# Shaping a nanobody against a DUF5050 domain-containing protein

The target is a DUF5050 domain-containing protein, or possibly one domain of it. The site consists of short strands rich in tyrosine and leucine, bordered by loops carrying glycine, methionine and basic residues.

Target sequence: MAEVVANTGVSKDSGYLYYLGKDGNVWRTKMARGGKKTGGGPEMVASAGVTREDGFLYYIDKGGNVARSPMARGRK

Starting nanobody (VHH): EVQLVESGGGLVQPGRSLTLSCAASGFAVGNWITGWYRQAPGKQRELVAAIHVDDIVYADSVKGRFTISRDNAKNSIYLQMNSLRPEDTALYYCAAVDTATDRYYWGQGTQVTVSS

Computed backbone of the complex, before any changes:
Amino acid sequence: MAEVVANTGVSKDSGYLYYLGKDGNVWRTKMARGGKKTGGGPEMVASAGVTREDGFLYYIDKGGNVARSPMARGRK
Amino acid sequence: EVQLVESGGGLVQPGRSLTLSCAASGFAVGNWITGWYRQAPGKQRELVAAIHVDDIVYADSVKGRFTISRDNAKNSIYLQMNSLRPEDTALYYCAAVDTATDRYYWGQGTQVTVSS
Repeated sequence: MAEVVANTGVSKDSGYLYYLGKDGNVWRTKMARGGKKTGGGPEMVASAGVTREDGFLYYIDKGGNVARSPMARGRK
Repeated sequence: EVQLVESGGGLVQPGRSLTLSCAASGFAVGNWITGWYRQAPGKQRELVAAIHVDDIVYADSVKGRFTISRDNAKNSIYLQMNSLRPEDTALYYCAAVDTATDRYYWGQGTQVTVSS
């Protein structure tokens, strides 16, 4: 069961994949070219202040908010 | 240990189809960003398609022709490539990113060659 943990409300642009970064903020990427590269690398789009808890998958839902759900058992 | 193993590449004529598969181990494909990249000789590696939870992204050059999908039960991702063109010729890599650490993992690649 998914739950919203931050109401960031990011407007998702097509052509970008949105995710919760390791800093607890919302990031997006158009291109991850086998490593970091300027001009096409990830960019922060919203502050969220989310601290990850073990056992949960964190993602950006259709409303542009940070949501989480339990991870599948036995897997990261 | 995280592993990604691609399969399904080959030599095909223009206009035909191929399905690439990537079997993942050491993580659940539904939890990480996963996707397909390609690199043609003399070119930079480029994103083809990626998926995370409900988000899917495609390179403009493949929209409408390629479809990424995920099968959580098989812990695998797929790339259906339709209407193949010679410019799709490349080494195709499965890739995964753990968003909690920003660490990338790569397969060894599978060659797709589109030629008469």

Numbering runs sequentially along each chain and follows no antibody scheme. Every structure here, and every gain, loss or lack of change, is computed rather than measured. Each design builds on the best so far, called the working design.

## CDR1 and its neighbouring loops

What does p.Trp32Phe + p.Ala100Gln do?

Prediction: The pair is expected to enhance affinity. The starting nanobody has no reliable placement, whereas now its Gln100 in CDR3 rests against target Arg52 and its Phe32 in CDR1 grazes target Arg75. Either edit could be responsible, and both enter the working design.

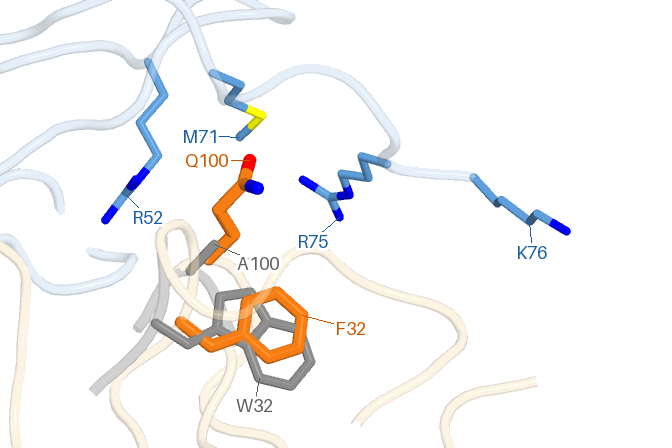
Edits p.Trp32Phe + p.Ala100Gln, with old side chains gray, new ones orange, and target Arg52, Met71, Arg75 and Lys76 blue. Only one of the repeated predictions is pictured each time, with dashes for its possible hydrogen bonds; a bond that most other predictions lack is treated as absent in the text.

How does p.Phe32Arg + p.Val57Pro fare?

Prediction: Modelled affinity is lower. Binder Val57 in CDR2 lies against target Gly15 and Leu17, and the variant cannot be placed reliably. Proline may distort the backbone, though the new charge at 32 could also matter.

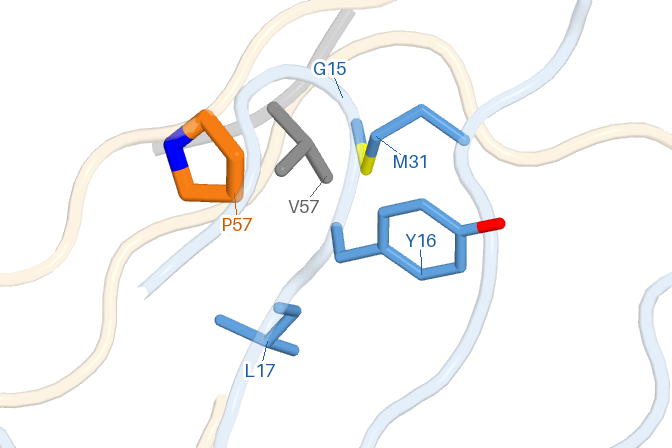
Edit p.Val57Pro beside target Gly15, Tyr16, Leu17 and Met31.

What about p.Asn31Thr + p.Val57Trp?

Prediction: The modelled interface deteriorates. Binder Asn31 touches target Met71 and hydrogen-bonds to the backbone of target Ala72. The variant finds no convincing fit, perhaps because threonine misses that bond or tryptophan is too bulky for valine's place.

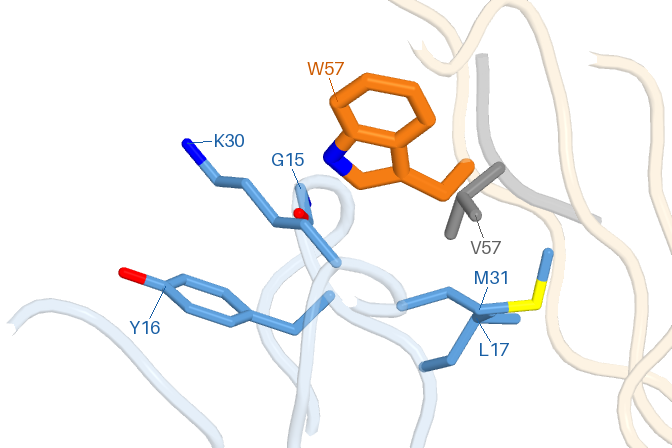
Edit p.Val57Trp beside target Gly15, Leu17 and Lys30.

What follows from p.Gly30Pro + p.Tyr58Met?

Prediction: This design is expected to reduce affinity, and its placement is uncertain. Binder Gly30 only brushes target Leu57 and binder Tyr58 has no consistent partner, so the contacts do not explain the loss.

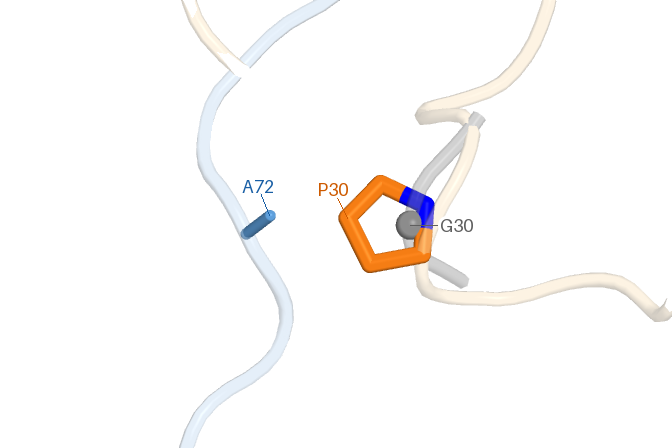
Edit p.Gly30Pro with target Ala72.

## CDR2 and the target's strands

What happens with p.His52Asp?

Prediction: Computed affinity is much lower. Binder His52 hydrogen-bonds to the backbone of target Tyr18 and leans on target Tyr19. Aspartate leaves no dependable binding mode, plausibly because a short, charged side chain suits this aromatic surface poorly.

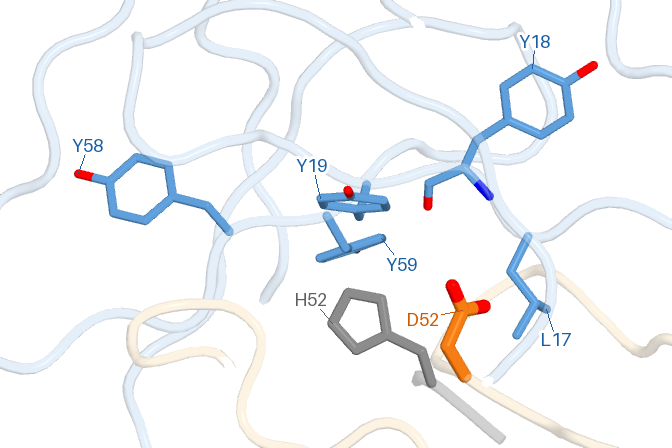
Edit p.His52Asp among target Leu17, Tyr18, Tyr19 and Tyr59.

How does p.Val57Leu compare?

Prediction: The modelled interface improves, and the edit joins the working design. Leucine keeps valine's contacts with target Gly15 and Leu17 and, being longer, also reaches target Lys30. The nanobody shifts, and its framework Tyr37 gains a hydrogen bond to the backbone of target Met31 and contacts with target Arg33 and Gly34. Some of the benefit may therefore arise away from the edit.

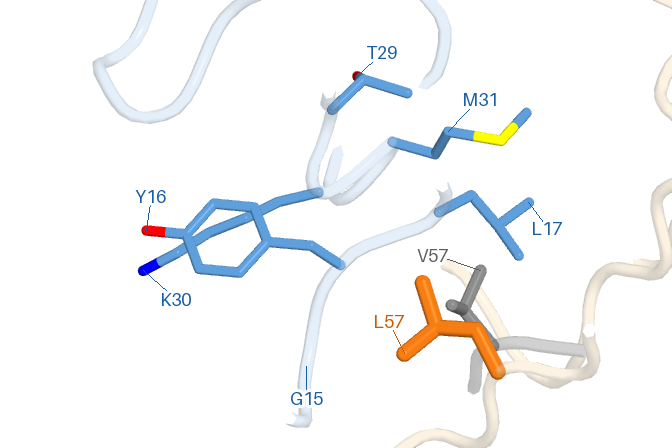
Edit p.Val57Leu beside target Gly15, Leu17, Lys30 and Met31.

What does p.Leu57Gln do at the same position?

Prediction: It is expected to reduce affinity sharply. Leucine's fit against target Gly15, Leu17 and Lys30 gives way to an unresolved complex. Glutamine is similar in size but polar, which suggests that this patch favors a hydrophobic partner.

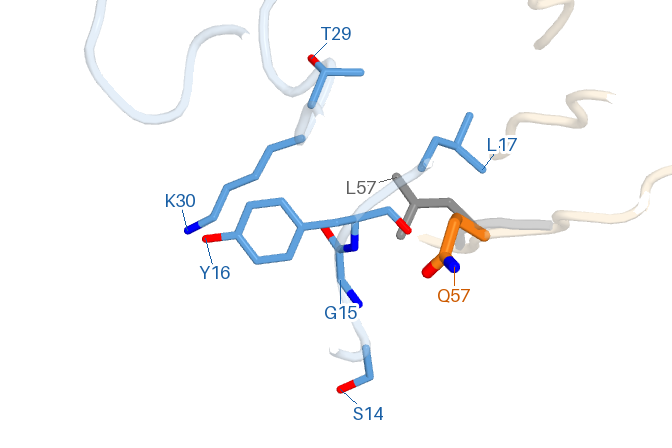
Edit p.Leu57Gln overlaid on the earlier pose, near target Gly15, Leu17 and Lys30.

What comes of p.Ala50Leu?

Prediction: The modelled interface deteriorates markedly. Binder Ala50 makes only glancing contact with target Leu17 and Met31, yet leucine yields no credible placement. A light contact may not mean there is room to grow.

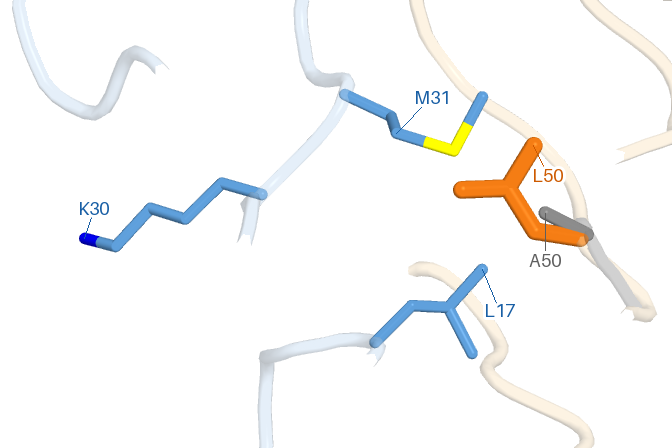
Edit p.Ala50Leu overlaid on the earlier pose, near target Leu17, Lys30 and Met31.

And p.Ala50Gly + p.Tyr104Lys?

Prediction: Expected affinity is far lower, with no settled orientation. The binder gives up both the Ala50 methyl group and the Tyr104 ring, which lies against target Met31, Gly34 and Gly35. Their effects cannot be separated here.

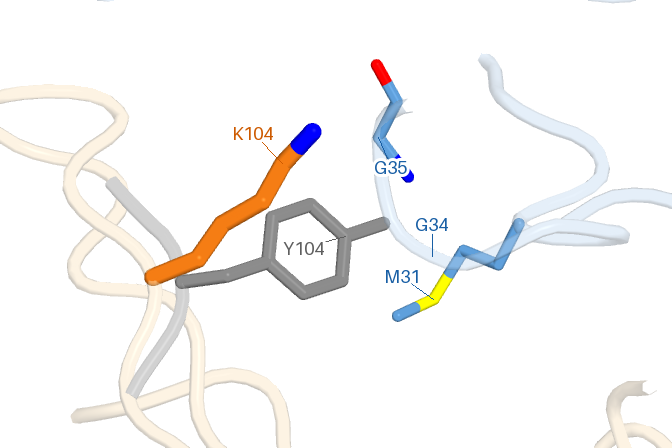
Edit p.Tyr104Lys overlaid on the earlier pose, near target Met31, Gly34 and Gly35.

How does p.His52Phe turn out?

Prediction: The modelled interface deteriorates greatly. In the working design, His52 now contacts target Leu17 and Tyr19. With phenylalanine the nanobody sits differently, and the new ring meets target Leu17, Leu57 and Tyr59. An aromatic ring alone apparently cannot replace histidine's shape and polar nitrogens.

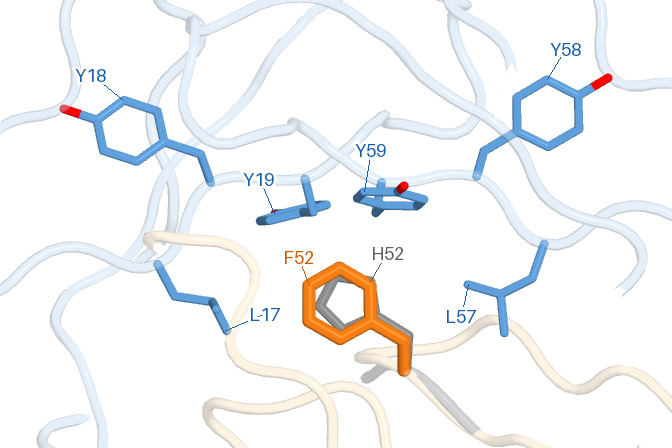
Edit p.His52Phe, with the old binder overlaid on the new pose, near target Leu17, Tyr19, Leu57 and Tyr59.

What is the effect of p.Ile33Val + p.Leu57Met?

Prediction: Together they are expected to reduce affinity substantially. Binder Ile33 nestles against target Leu17, Tyr19 and Met31, while binder Leu57 covers target Gly15, Leu17 and Lys30. Both replacements are hydrophobic, yet no clear fit survives, so shape probably matters at one or both positions.

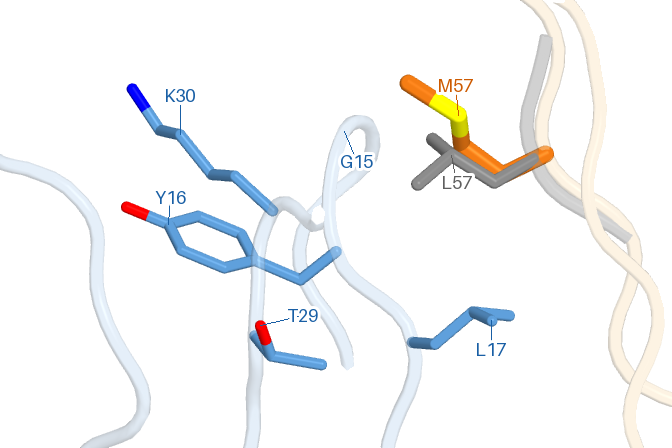
Edit p.Leu57Met overlaid on the earlier pose, near target Gly15, Leu17 and Lys30.

Where does p.His52Ile + p.Val53Phe lead?

Prediction: Modelled affinity is much lower, and the binding mode is undefined. Binder Val53 sits against target Leu57 and Tyr59, where phenylalanine might be crowded. Losing the histidine beside target Leu17 and Tyr19 could also be enough.

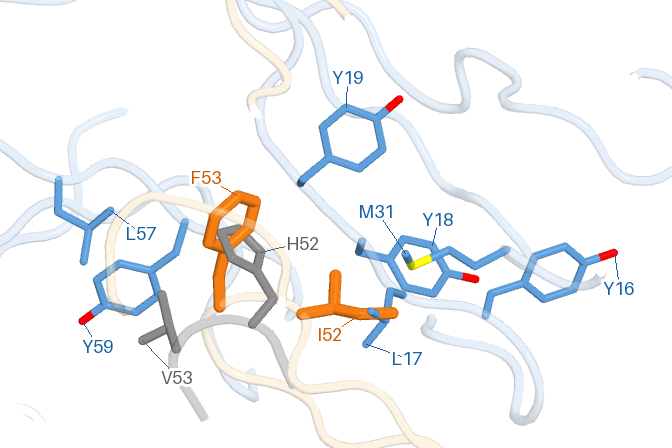
Edits p.His52Ile + p.Val53Phe overlaid on the earlier pose, near target Leu17, Tyr19, Leu57 and Tyr59.

What about p.Asp55Ser + p.Tyr104Leu?

Prediction: The modelled interface deteriorates severely, leaving no trustworthy placement. Serine cannot form the salt bridge that binder Asp55 makes with target Lys12. Leucine lacks the flat ring that binder Tyr104 lays against target Met31, Gly34 and Gly35. Either loss could dominate.

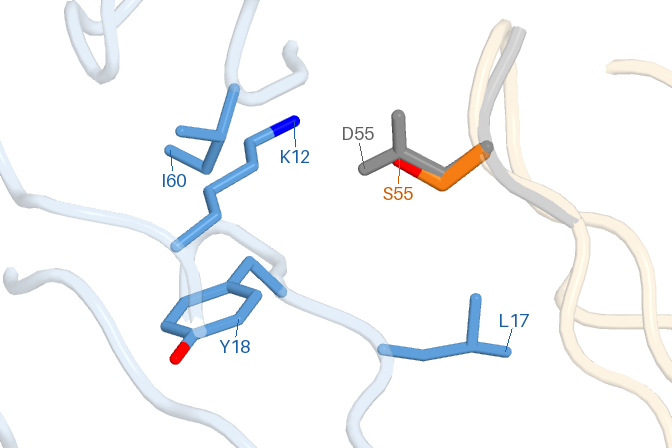
Edit p.Asp55Ser overlaid on the earlier pose, near target Lys12, Leu17, Tyr18 and Ile60.

How does p.His52Val fare?

Prediction: Computed affinity is far lower. Histidine's contacts with target Leu17 and Tyr19 give way to an uncertain complex. Since acidic, aromatic and aliphatic replacements all do poorly, the position seems to favor histidine's particular mix of shape and polarity.

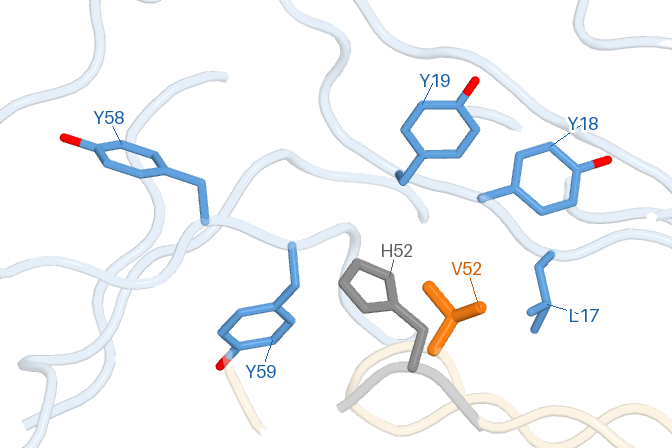
Edit p.His52Val overlaid on the earlier pose, near target Leu17, Tyr19 and Tyr59.

## CDR1, CDR3 and the surface around target Tyr19

What does p.Gly30Ile + p.Val97Phe do?

Prediction: Modelled affinity is higher, and both edits are carried forward. Binder Gly30 only skims target Leu57, whereas Ile30 settles against it. Binder Val97 grazes target Met31, whereas Phe97 rests on target Tyr19. Elsewhere, binder Asp102 gains packing and a salt bridge with target Lys22, while binder His52 loses touch with target Tyr19. The larger side chains plausibly fill spare space, but neither is tested alone.

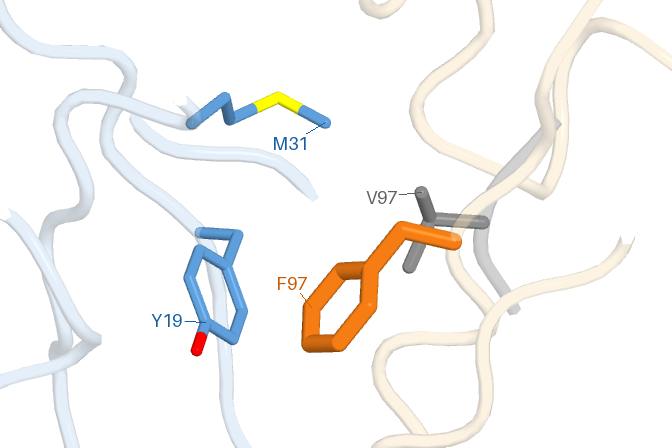
Edit p.Val97Phe with target Tyr19 and Met31.

What happens with p.Ile30Gln + p.Thr99Arg?

Prediction: The pair is expected to reduce affinity greatly, and no reliable complex emerges. Binder Thr99 touches target Tyr19, hydrogen-bonds to target Arg52 and shares a backbone hydrogen bond with target Lys22. Arginine may be too long and too positive for these neighbours, while glutamine at 30 may be a poor partner for target Leu57.

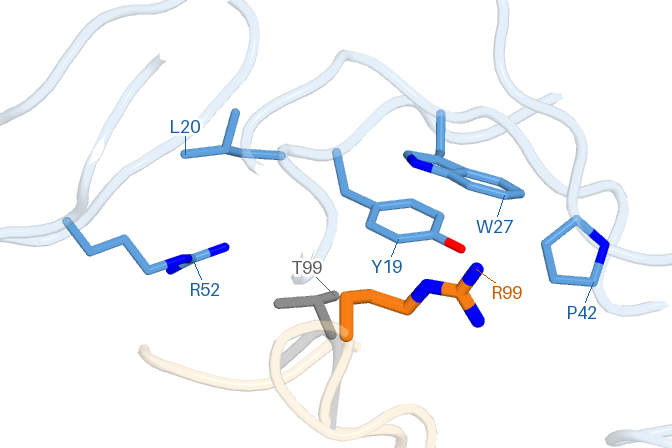
Edit p.Thr99Arg overlaid on the earlier pose, near target Tyr19, Trp27 and Arg52.

## The whole interface

The best design carries p.Gly30Ile + p.Trp32Phe + p.Val57Leu + p.Val97Phe + p.Ala100Gln. Its predicted interface is far better than the starting one, although confidence in it is only moderate.

Its sequence: EVQLVESGGGLVQPGRSLTLSCAASGFAVINFITGWYRQAPGKQRELVAAIHVDDILYADSVKGRFTISRDNAKNSIYLQMNSLRPEDTALYYCAAFDTQTDRYYWGQGTQVTVSS

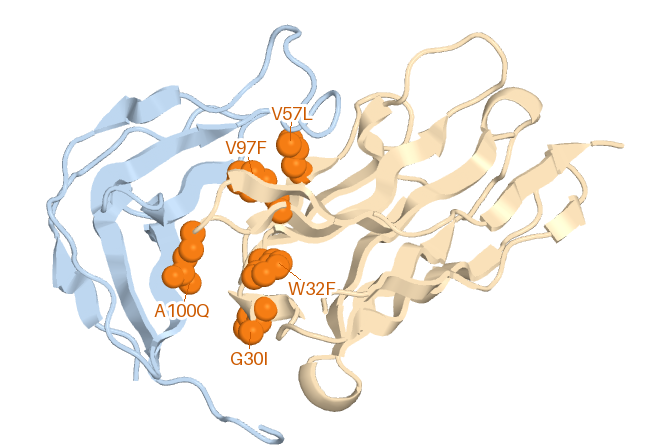
The final complex, with the target pale blue, the binder pale orange and side chains that differ from the start as orange spheres.

The predictions favor hydrophobic cover for the target's strands. Binder Leu57 meets target Leu17, binder Ile33 and Phe97 meet target Tyr19, and binder Ile30 and Val53 meet target Leu57. Single edits give the clearest support to leucine at binder position 57 and histidine at 52, which ends up against target Tyr59.

The target loop from Met31 to Gly35 is cradled by binder aromatics Tyr37, Tyr104 and Trp106, with hydrogen bonds from framework Tyr37, Gln44, Arg45 and Leu47. Of these, only Tyr104 is ever edited. The target's basic residues take acidic or neutral polar partners: binder Asp55 for Lys12, Asp102 for Lys22, and Thr99 and Gln100 for Arg52.

In the binder, the predictions argue against replacing His52, putting a polar side chain at 57 or adding bulk at 50. With less certainty, because the evidence comes from paired edits, they also favor keeping the acid at 55, the aromatic ring at 104 and a small polar residue at 99.